# Side-chain replacements in an antibody Fv against a tyrocidine synthase carrier domain

The target was the carrier domain of tyrocidine synthase 2 from Brevibacillus parabrevis.

Target sequence: APQTELEQLLAGIWADVLGIKQVGTQDNFFELGGDSIKAIQVSTRLNASGWTLAMKELFQYPTIEEAALRVIPNS

Starting Fv, numbered sequentially along its heavy (H:) and light (L:) chains: VH: QITLKESGPTLVKPTQTLTLTCTFSGFSLSTNNMLVSWIRQPPGKALEWLASIFSDDHKHYNPSLKSRLTVTKDTSKNQVVLTMTNMDPVDTATYYCARLDDVDFEYWGQGTLVTVSS VL: DIQMTQSPSSLSTSVGDRVTITCRASQDISRNLAWYQQKPGKAPKLLIYDAYHLASGVASRFSGSGSGTDFTFTISSLQPEDVATYFCQQSNAGSSTFGQGTKLEIK

A model of the two together, with the target as the first chain:
Amino acid sequence: APQTELEQLLAGIWADVLGIKQVGTQDNFFELGGDSIKAIQVSTRLNASGWTLAMKELFQYPTIEEAALRVIPNS
Amino acid sequence: QITLKESGPTLVKPTQTLTLTCTFSGFSLSTNNMLVSWIRQPPGKALEWLASIFSDDHKHYNPSLKSRLTVTKDTSKNQVVLTMTNMDPVDTATYYCARLDDVDFEYWGQGTLVTVSS
Amino acid sequence: DIQMTQSPSSLSTSVGDRVTITCRASQDISRNLAWYQQKPGKAPKLLIYDAYHLASGVASRFSGSGSGTDFTFTISSLQPEDVATYFCQQSNAGSSTFGQGTKLEIK
């Protein structure tokens, strides 16, 4: 289960973008049906919340617990 | 209105390097949350994806062609550039650039035919 | 590497008929599939994305369905302007593959 505010934010965004009810912190974005378009959608929603996750980081670290460590504040 | 236009040489000799430029109008490459792809289509054949570049400069390449491809962007010129080395007659195709964003917009350039022959 | 197999390779039918084209992915791609229309000498035009969603400005006679590995594209009532080649595209994990296309003609 998501434990930090960032993990909870990411889990909510991923669930919405992927069209599923729940995302576990060890679930892989791309195995859940993520693709390049959905990665862009995640980035858009995350930016709207004040945060940035680089595409390189999402593709390299595709779970919530990994990706949350790579999220940074918007400039 | 968003438009894309491919430009570059239409005739290339075998072994030469092809450089194609995709120029955007009605849209800035500094806009977040999009990607630009290069796709080619040999005459009478299926489309083949070559490379993609995201707005944050992350890149992906077709694995079978990766050693020959480089994609870059120049935000100040509103351009995305594809370089493909060691051209061969089998690389003769129409080359397209296409833009994809998070709002179900997908825009394609008109394409440019590149012929590779001696 | 995900392969897309499209069927049929060509189809000839009458105005007003229902047209069905299928794509099969070599592995589960969820709903990450788009359908395109391409007329001779023109760039492809996106019709359907995310398996089901009609792209902006696309006529409602076009539809898509499926998930996982098996996908279907339908034209509910063929119109003369629908003569074109149709193909699917998957985008998964940063790469993309196109189906070989289905040439649609009017009898």
């Amino acid at each position: 289960a998501p434990q930090t505010e960032l993990e909870q934010l990411l889990a909510g965004i991923w669930a919405d973008v992927l069209g599923i009810k729940q995302v576990g912190t060890q679930d892989n974005f791309f195995e859940l049906g993520g693709d390049s378009i959905k990665a862009i959608q995640v980035s858009t929603r995350l930016n709207a919340s004040g945060w940035t996750l680089a595409m390189k980081e999402l593709f390299q670290y595709p779970t919530i617990e990994e990706a949350a460590l790579r999220v940074i504040p918007n400039s | 209105q968003i438009t894309l236009k491919e430009s570059g040489p239409t005739l290339v000799k075998p072994t030469q390097t092809l450089t194609l430029t995709c120029t955007f109008s009605g849209f800035s490459l500094s806009t977040n949350n999009m990607l630009v792809s290069w796709i080619r289509q040999p005459p009478g054949k299926a489309l083949e994806w070559l490379a993609s570049i995201f707005s944050d400069d992350h890149k992906h390449y077709n694995p079978s062609l990766k050693s020959r491809l480089t994609v870059t962007k120049d935000t100040s010129k509103n351009q995305v550039v594809l370089t493909m080395t060691n051209m061969d007659p089998v690389d003769t195709a129409t080359y397209y650039c296409a833009r994809l964003d998070d709002v179900d917009f997908e825009y394609w350039g008109q394409g440019t035919l590149v012929t590779v022959s001696s | 590497d995900i392969q897309m197999t499209q069927s049929p390779s060509s189809l000839s039918t009458s105005v007003g008929d229902r047209v069905t084209i299928t794509c099969r992915a070599s592995q589960d791609i969820s709903r990450n599939l788009a359908w395109y229309q391409q007329k001779p000498g023109k760039a492809p035009k996106l019709l359907i994305y995310d398996a089901y969603h009609l792209a902006s400005g696309v006529a409602s006679r076009f539809s898509g369905s499926g998930s996982g590995t098996d996908f279907t594209f339908t034209i509910s009532s063929l119109q003369p302007e629908d003569v074109a080649t149709y193909f699917c595209q998957q985008s998964n994990a940063g790469s993309s593959t196109f189906g070989q296309g289905t040439k649609l003609e009017i009898k």

All structures and effects on binding here were computed, so they are plausible estimates rather than measurements.

## Mutant 1: L:A93R

L:Ala93, in CDR-L3, only grazed target Phe30, Gly34, Asp35 and Phe59. The predicted binding verdict on L:A93R was an improvement, and the mutant became the incumbent, the design on which further replacements were made.

The arginine lay against target Phe30 and formed a salt bridge with Glu31. Its length and charge probably let it use surface beyond alanine's reach.

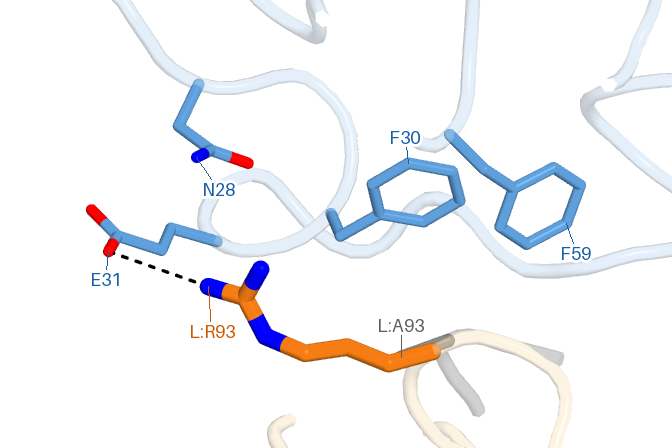
L:A93R beside target Phe30, Glu31 and Phe59, with the old side chain gray, the new one orange and target residues blue. Throughout, dashed lines are the polar contacts of just the one model drawn; the text follows the consensus of the predictions, so the two can differ.

## Mutant 2: H:L35I and H:H58W

H:Leu35 (CDR-H1) touched target Ile40, and H:His58 (CDR-H2) rested on target Met55, Lys56 and Phe59. With both replacements, the complex was expected to form less readily, so the incumbent stayed.

The binder could not be placed reliably. Tryptophan may have been too bulky, but its effect was not separated from the isoleucine's.

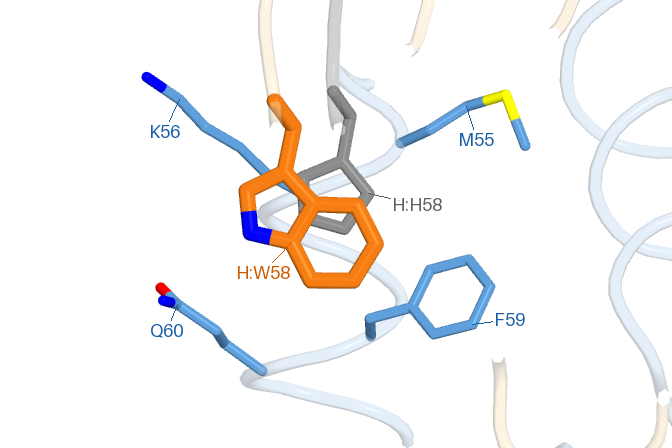
H:H58W with target Met55, Lys56 and Phe59.

## Mutant 3: L:N32F

L:Asn32 (CDR-L1) hydrogen-bonded to the backbone of target Gly34 and contacted Asp35. Modelling suggested that L:N32F greatly loosened binding relative to the incumbent, and it was dropped.

No dependable binding arrangement emerged. A phenyl ring cannot supply that hydrogen bond and probably fitted this tight, polar loop poorly.

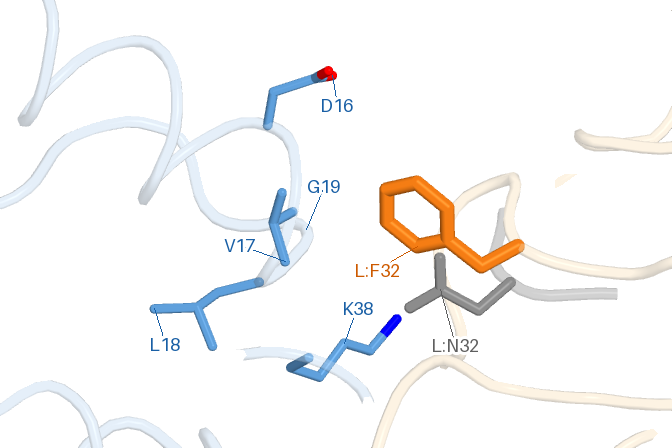
L:N32F with target Asp16 to Gly19 and Lys38, the old binder overlaid on the new pose.

## Mutant 4: L:Y52S and L:S95V

Neither L:Tyr52 (CDR-L2) nor L:Ser95 (CDR-L3) touched the target consistently. Against the incumbent, a slight predicted advantage went to the mutant, and both replacements were kept.

The new residues made no lasting target contact either, leaving the gain unexplained.

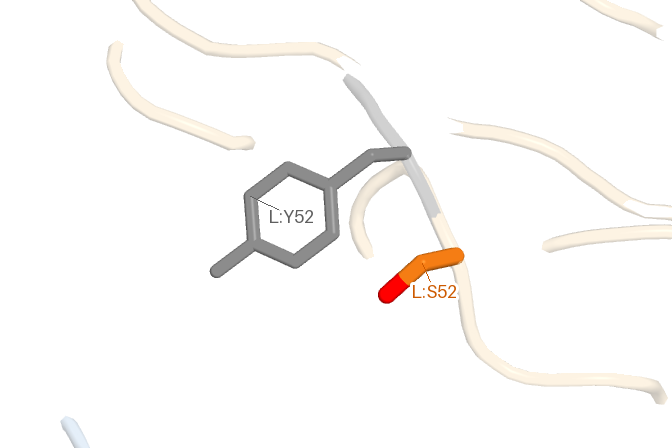
L:Y52S, with no target residue near enough to draw.

## Mutant 5: L:R93Y

L:Arg93 leaned on target Phe30 and paired with Glu31. The computed verdict on L:R93Y was that binding probably worsened, so arginine stayed.

Tyrosine kept the Phe30 contact but lost the salt bridge, a possible cause. Elsewhere, L:Arg31 gained a hydrogen bond to the backbone of target Leu18, while H:Asp102 left target Ile40.

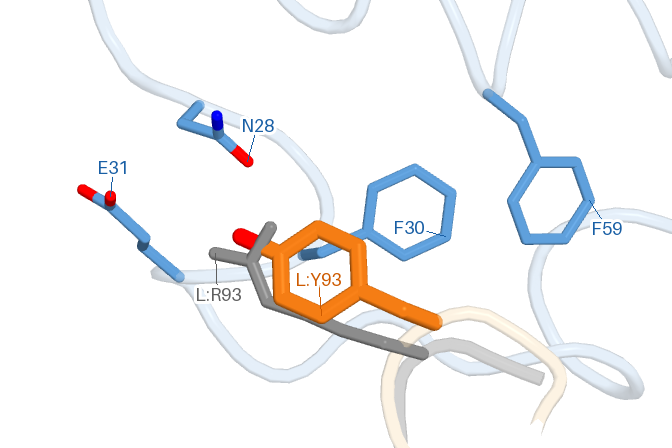
L:R93Y near target Phe30, Glu31 and Phe59.

## Mutant 6: H:D102I and L:S30H

H:Asp102 (CDR-H3) sat against target Ile40, Gln41 and Thr44, hydrogen-bonding to the last. L:Ser30 (CDR-L1) brushed target Gly33. After both replacements, the complex was predicted to form slightly more readily, making this the incumbent.

H:Ile102 covered the same residues without the hydrogen bond. L:His30 bonded to the backbone of target Glu31 and pressed on Gly33, while L:Arg93 lost its salt bridge. Either removing a charge beside target Ile40 or adding the histidine contacts could have helped.

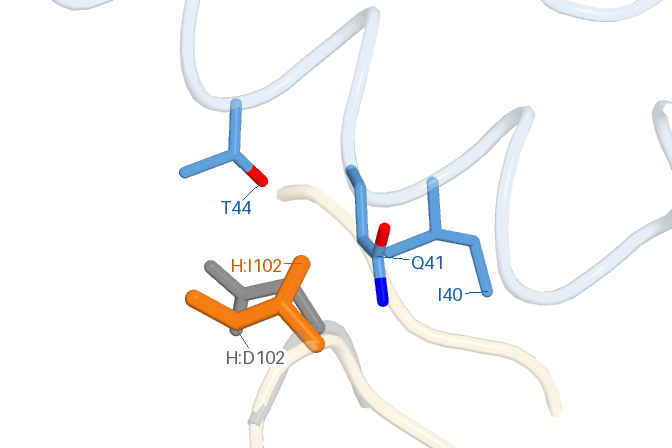
H:D102I with target Ile40, Gln41 and Thr44.

## Mutant 7: H:N32L and H:H58F

H:Asn32 (CDR-H1) scarcely reached target Asn47, while H:His58 contacted target Met55, Lys56 and Phe59. The modelled complex suggested that the pair left binding essentially unchanged, and neither was kept.

Both new residues repeated the old contacts, which may explain the tie, although H:Phe105 now met target Ile37 and L:Arg93 regained its salt bridge.

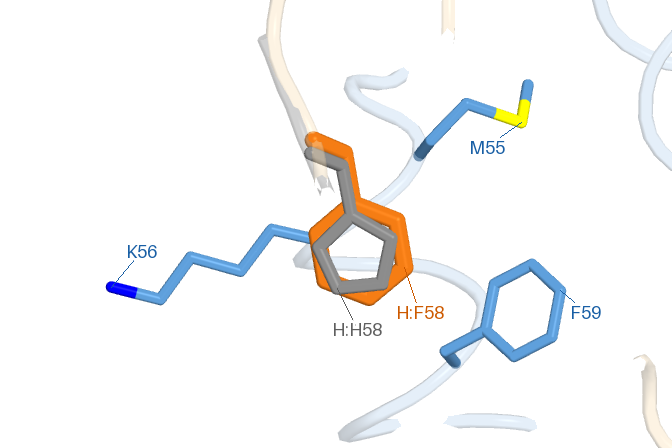
H:H58F with target Met55, Lys56 and Phe59.

## Mutant 8: L:D50Y

L:Asp50 (CDR-L2) formed a salt bridge with target Lys38. In predicted binding, the incumbent held a large advantage over L:D50Y and remained.

The mutant's position on the target was uncertain. Exchanging lysine's charge partner for a large neutral ring plausibly removed an anchor.

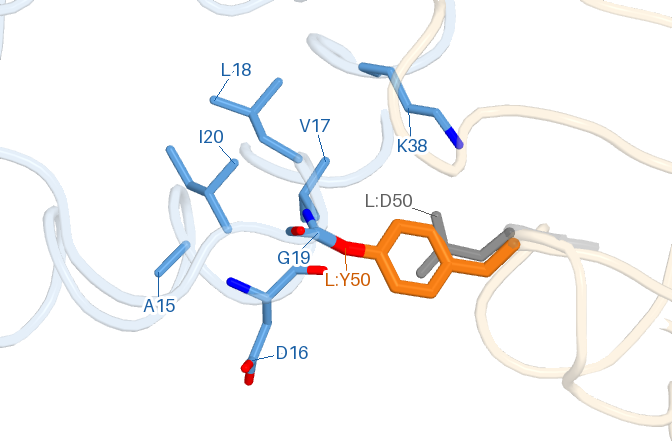
L:D50Y with target Ala15 to Ile20 and Lys38, the old binder overlaid on the new pose.

## Mutant 9: H:H58F and L:R93Y

H:His58 lay on target Met55, Lys56 and Phe59, and L:Arg93 on target Phe30. The predicted verdict on this pair was weaker binding, and it was discarded.

H:Phe58 preserved its neighbours, and L:Tyr93 touched target Phe30 and Glu31. L:Ser91 gained contact with target Asp35, but H:His60 lost target Phe59. Mutant 5 cast suspicion on tyrosine, although this incumbent had no Glu31 salt bridge to lose.

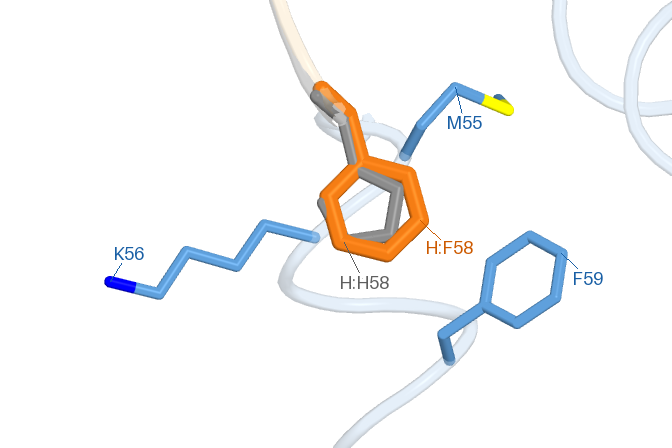
H:H58F beside target Met55, Lys56 and Phe59.

## Mutant 10: H:L35I and L:D50S

H:Leu35 contacted target Ile40, and L:Asp50 paired with target Lys38. With these replacements, the complex was expected to form less readily, and the incumbent stood.

H:Ile35 touched target Ser36 and Ile40, while L:Ser50 hardly reached Lys38. H:Asn33 lost its bond to target Thr44 and H:His58 left target Met55, though the L:Arg93 salt bridge returned. Losing the Lys38 pairing probably mattered, but isoleucine, also present in mutant 2, may have contributed.

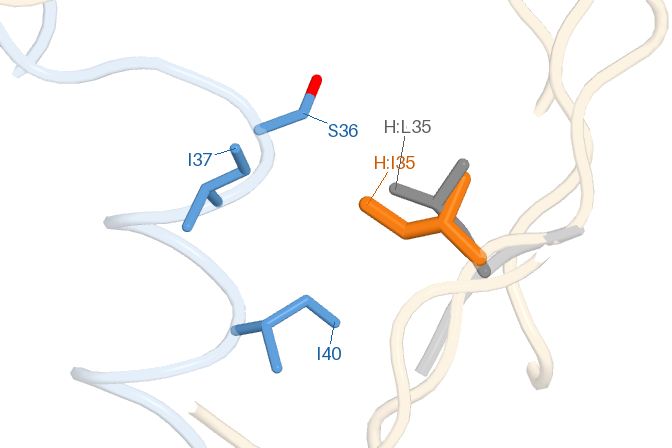
H:L35I with target Ser36, Ile37 and Ile40.

## Mutant 11: H:N33D and H:M34F

In CDR-H1, H:Asn33 hydrogen-bonded to target Ser43, Thr44 and Asn47, and H:Met34 skimmed target Ile40. Modelling suggested that the pair loosened binding, so the incumbent was retained.

H:Asp33 still bonded to Ser43 and Asn47 but lost the Thr44 bond and asparagine's close packing. H:Phe34 remained marginal. H:Leu35 gained target Ser36 and Ile37, and H:Asp56 gained target Ala54. This helix may prefer an amide, which can donate hydrogen bonds as well as accept them.

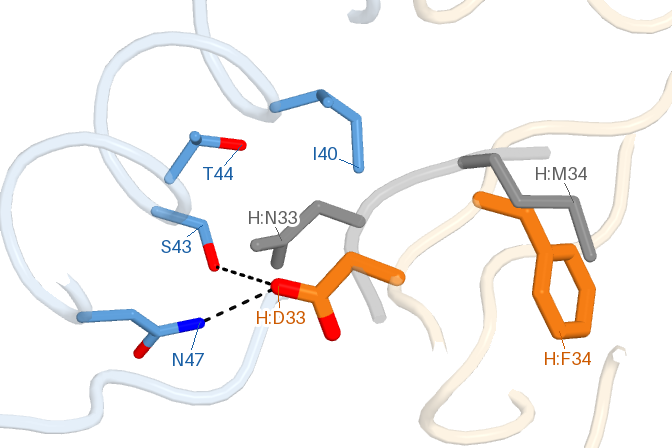
H:N33D and H:M34F with target Ile40, Ser43, Thr44 and Asn47.

## Mutant 12: H:H60L and L:S91Y

H:His60 (CDR-H2) rested on target Phe59, and L:Ser91 (CDR-L3) grazed target Asp35 and Ser36. The predicted comparison was a tie, leaving the incumbent in place.

Leucine kept Phe59, tyrosine met Asp35, H:Ile102 reached target Ile37, and the L:Arg93 salt bridge re-formed. However, L:Asp50 now lay near target Asp35, and repulsion may have offset those gains.

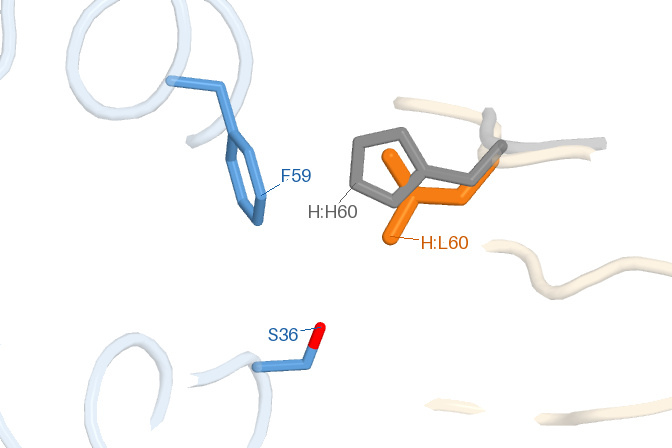
H:H60L with target Ser36 and Phe59.

## Mutant 13: H:H60Y and L:D50L

H:His60 touched target Phe59, and L:Asp50 bridged to target Lys38. The computed verdict on replacing both was much weaker binding, and the mutant was rejected.

No trustworthy placement was found. Loss of the acidic residue was again a likely cause, though H:Tyr60 could not be cleared.

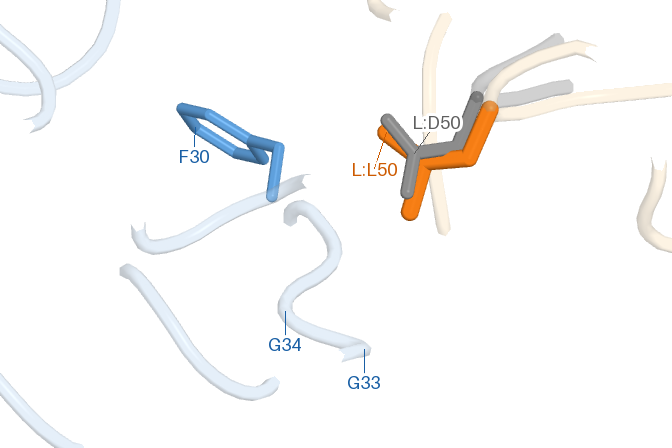
L:D50L with target Phe30, Gly33 and Gly34, the old binder overlaid on the new pose.

## Mutant 14: H:M34F and H:H58F

H:Met34 lightly touched target Ile40, and H:His58 covered target Met55, Lys56 and Phe59. With phenylalanine at both positions, the complex was predicted to form more readily, giving a new incumbent.

Both kept their previous contacts. The L:Arg93 salt bridge returned, but it had also done so in mutants that brought no gain. H:Phe34 may have steadied its loop, or the rings may have helped jointly. Neither was tested alone, and the contacts did not settle the matter.

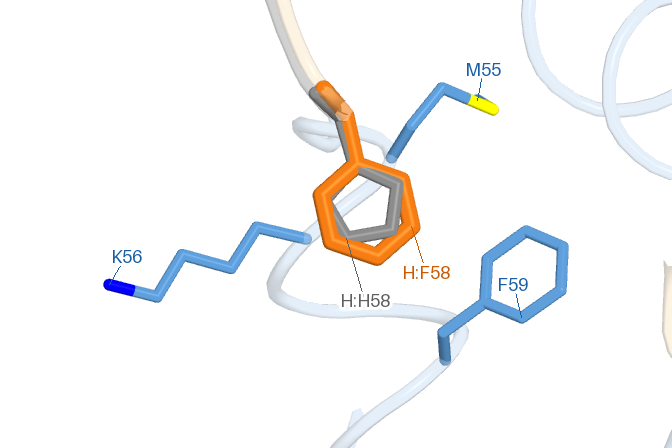
H:H58F near target Met55, Lys56 and Phe59.

## Mutant 15: H:L35Y and L:N32H

H:Leu35 just reached target Ser36, Ile37 and Ile40. L:Asn32 hydrogen-bonded to target Lys38 and the Gly33 backbone, and touched Asp35. The modelled complex suggested that the pair greatly loosened binding, and the incumbent stayed.

H:Tyr35 pressed on target Ser36 and Ile37. L:His32 kept the Gly33 bond but lost Asp35 and touched Lys38 without bonding. The L:His30 backbone bond moved from target Glu31 to Leu32, and L:Ser91 and L:Asn92 gained contacts. Meanwhile, H:Asn33 lost its bond to target Thr44 and H:Leu100 left target Ile37. One or both larger side chains probably shifted the interface.

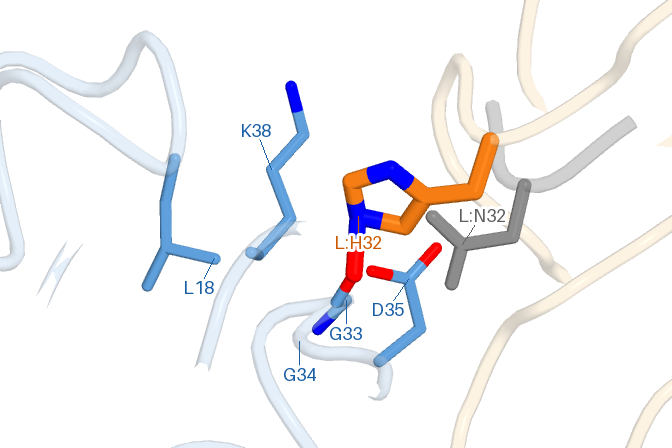
L:N32H with target Gly33, Gly34, Asp35 and Lys38.

## The resulting design

Mutant 14 was best overall, with far better predicted binding than the start. It carried H:M34F, H:H58F, H:D102I, L:S30H, L:Y52S, L:A93R and L:S95V.

Final sequence: VH: QITLKESGPTLVKPTQTLTLTCTFSGFSLSTNNFLVSWIRQPPGKALEWLASIFSDDFKHYNPSLKSRLTVTKDTSKNQVVLTMTNMDPVDTATYYCARLDIVDFEYWGQGTLVTVSS VL: DIQMTQSPSSLSTSVGDRVTITCRASQDIHRNLAWYQQKPGKAPKLLIYDASHLASGVASRFSGSGSGTDFTFTISSLQPEDVATYFCQQSNRGVSTFGQGTKLEIK

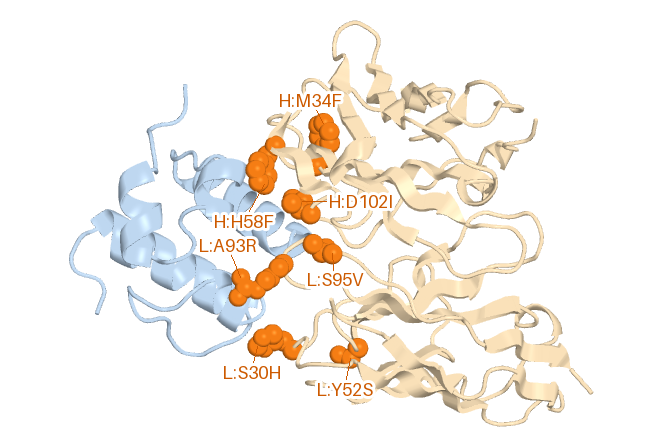
The final complex, with the target pale blue, the binder pale orange and side chains that differ from the start as orange spheres.

## What the target wanted

In the light chain, the predictions favored polar partners: acidic L:Asp50 for target Lys38, a compact amide at L:Asn32 for target Gly33, Asp35 and Lys38, and long, basic L:Arg93 for target Phe30 and Glu31. L:His30 and L:Ser91 added hydrogen bonds.

In the heavy chain, they favored largely nonpolar packing. H:Leu100 and H:Ile102 covered target Ile37, Ile40 and Thr44, while the rings of H:Phe54, H:Phe58 and H:His60 met the target patch around Met55 and Phe59. H:Asn33 supplied hydrogen bonds to target Ser43, Thr44 and Asn47, and H:Asp56 to the Met55 backbone.

The predictions argued most strongly against removing the charge of L:Asp50 or putting a ring in place of L:Asn32, and less firmly against L:R93Y. H:N33D, H:H58W and replacements of H:Leu35 also looked unfavorable, but were tested only alongside other changes.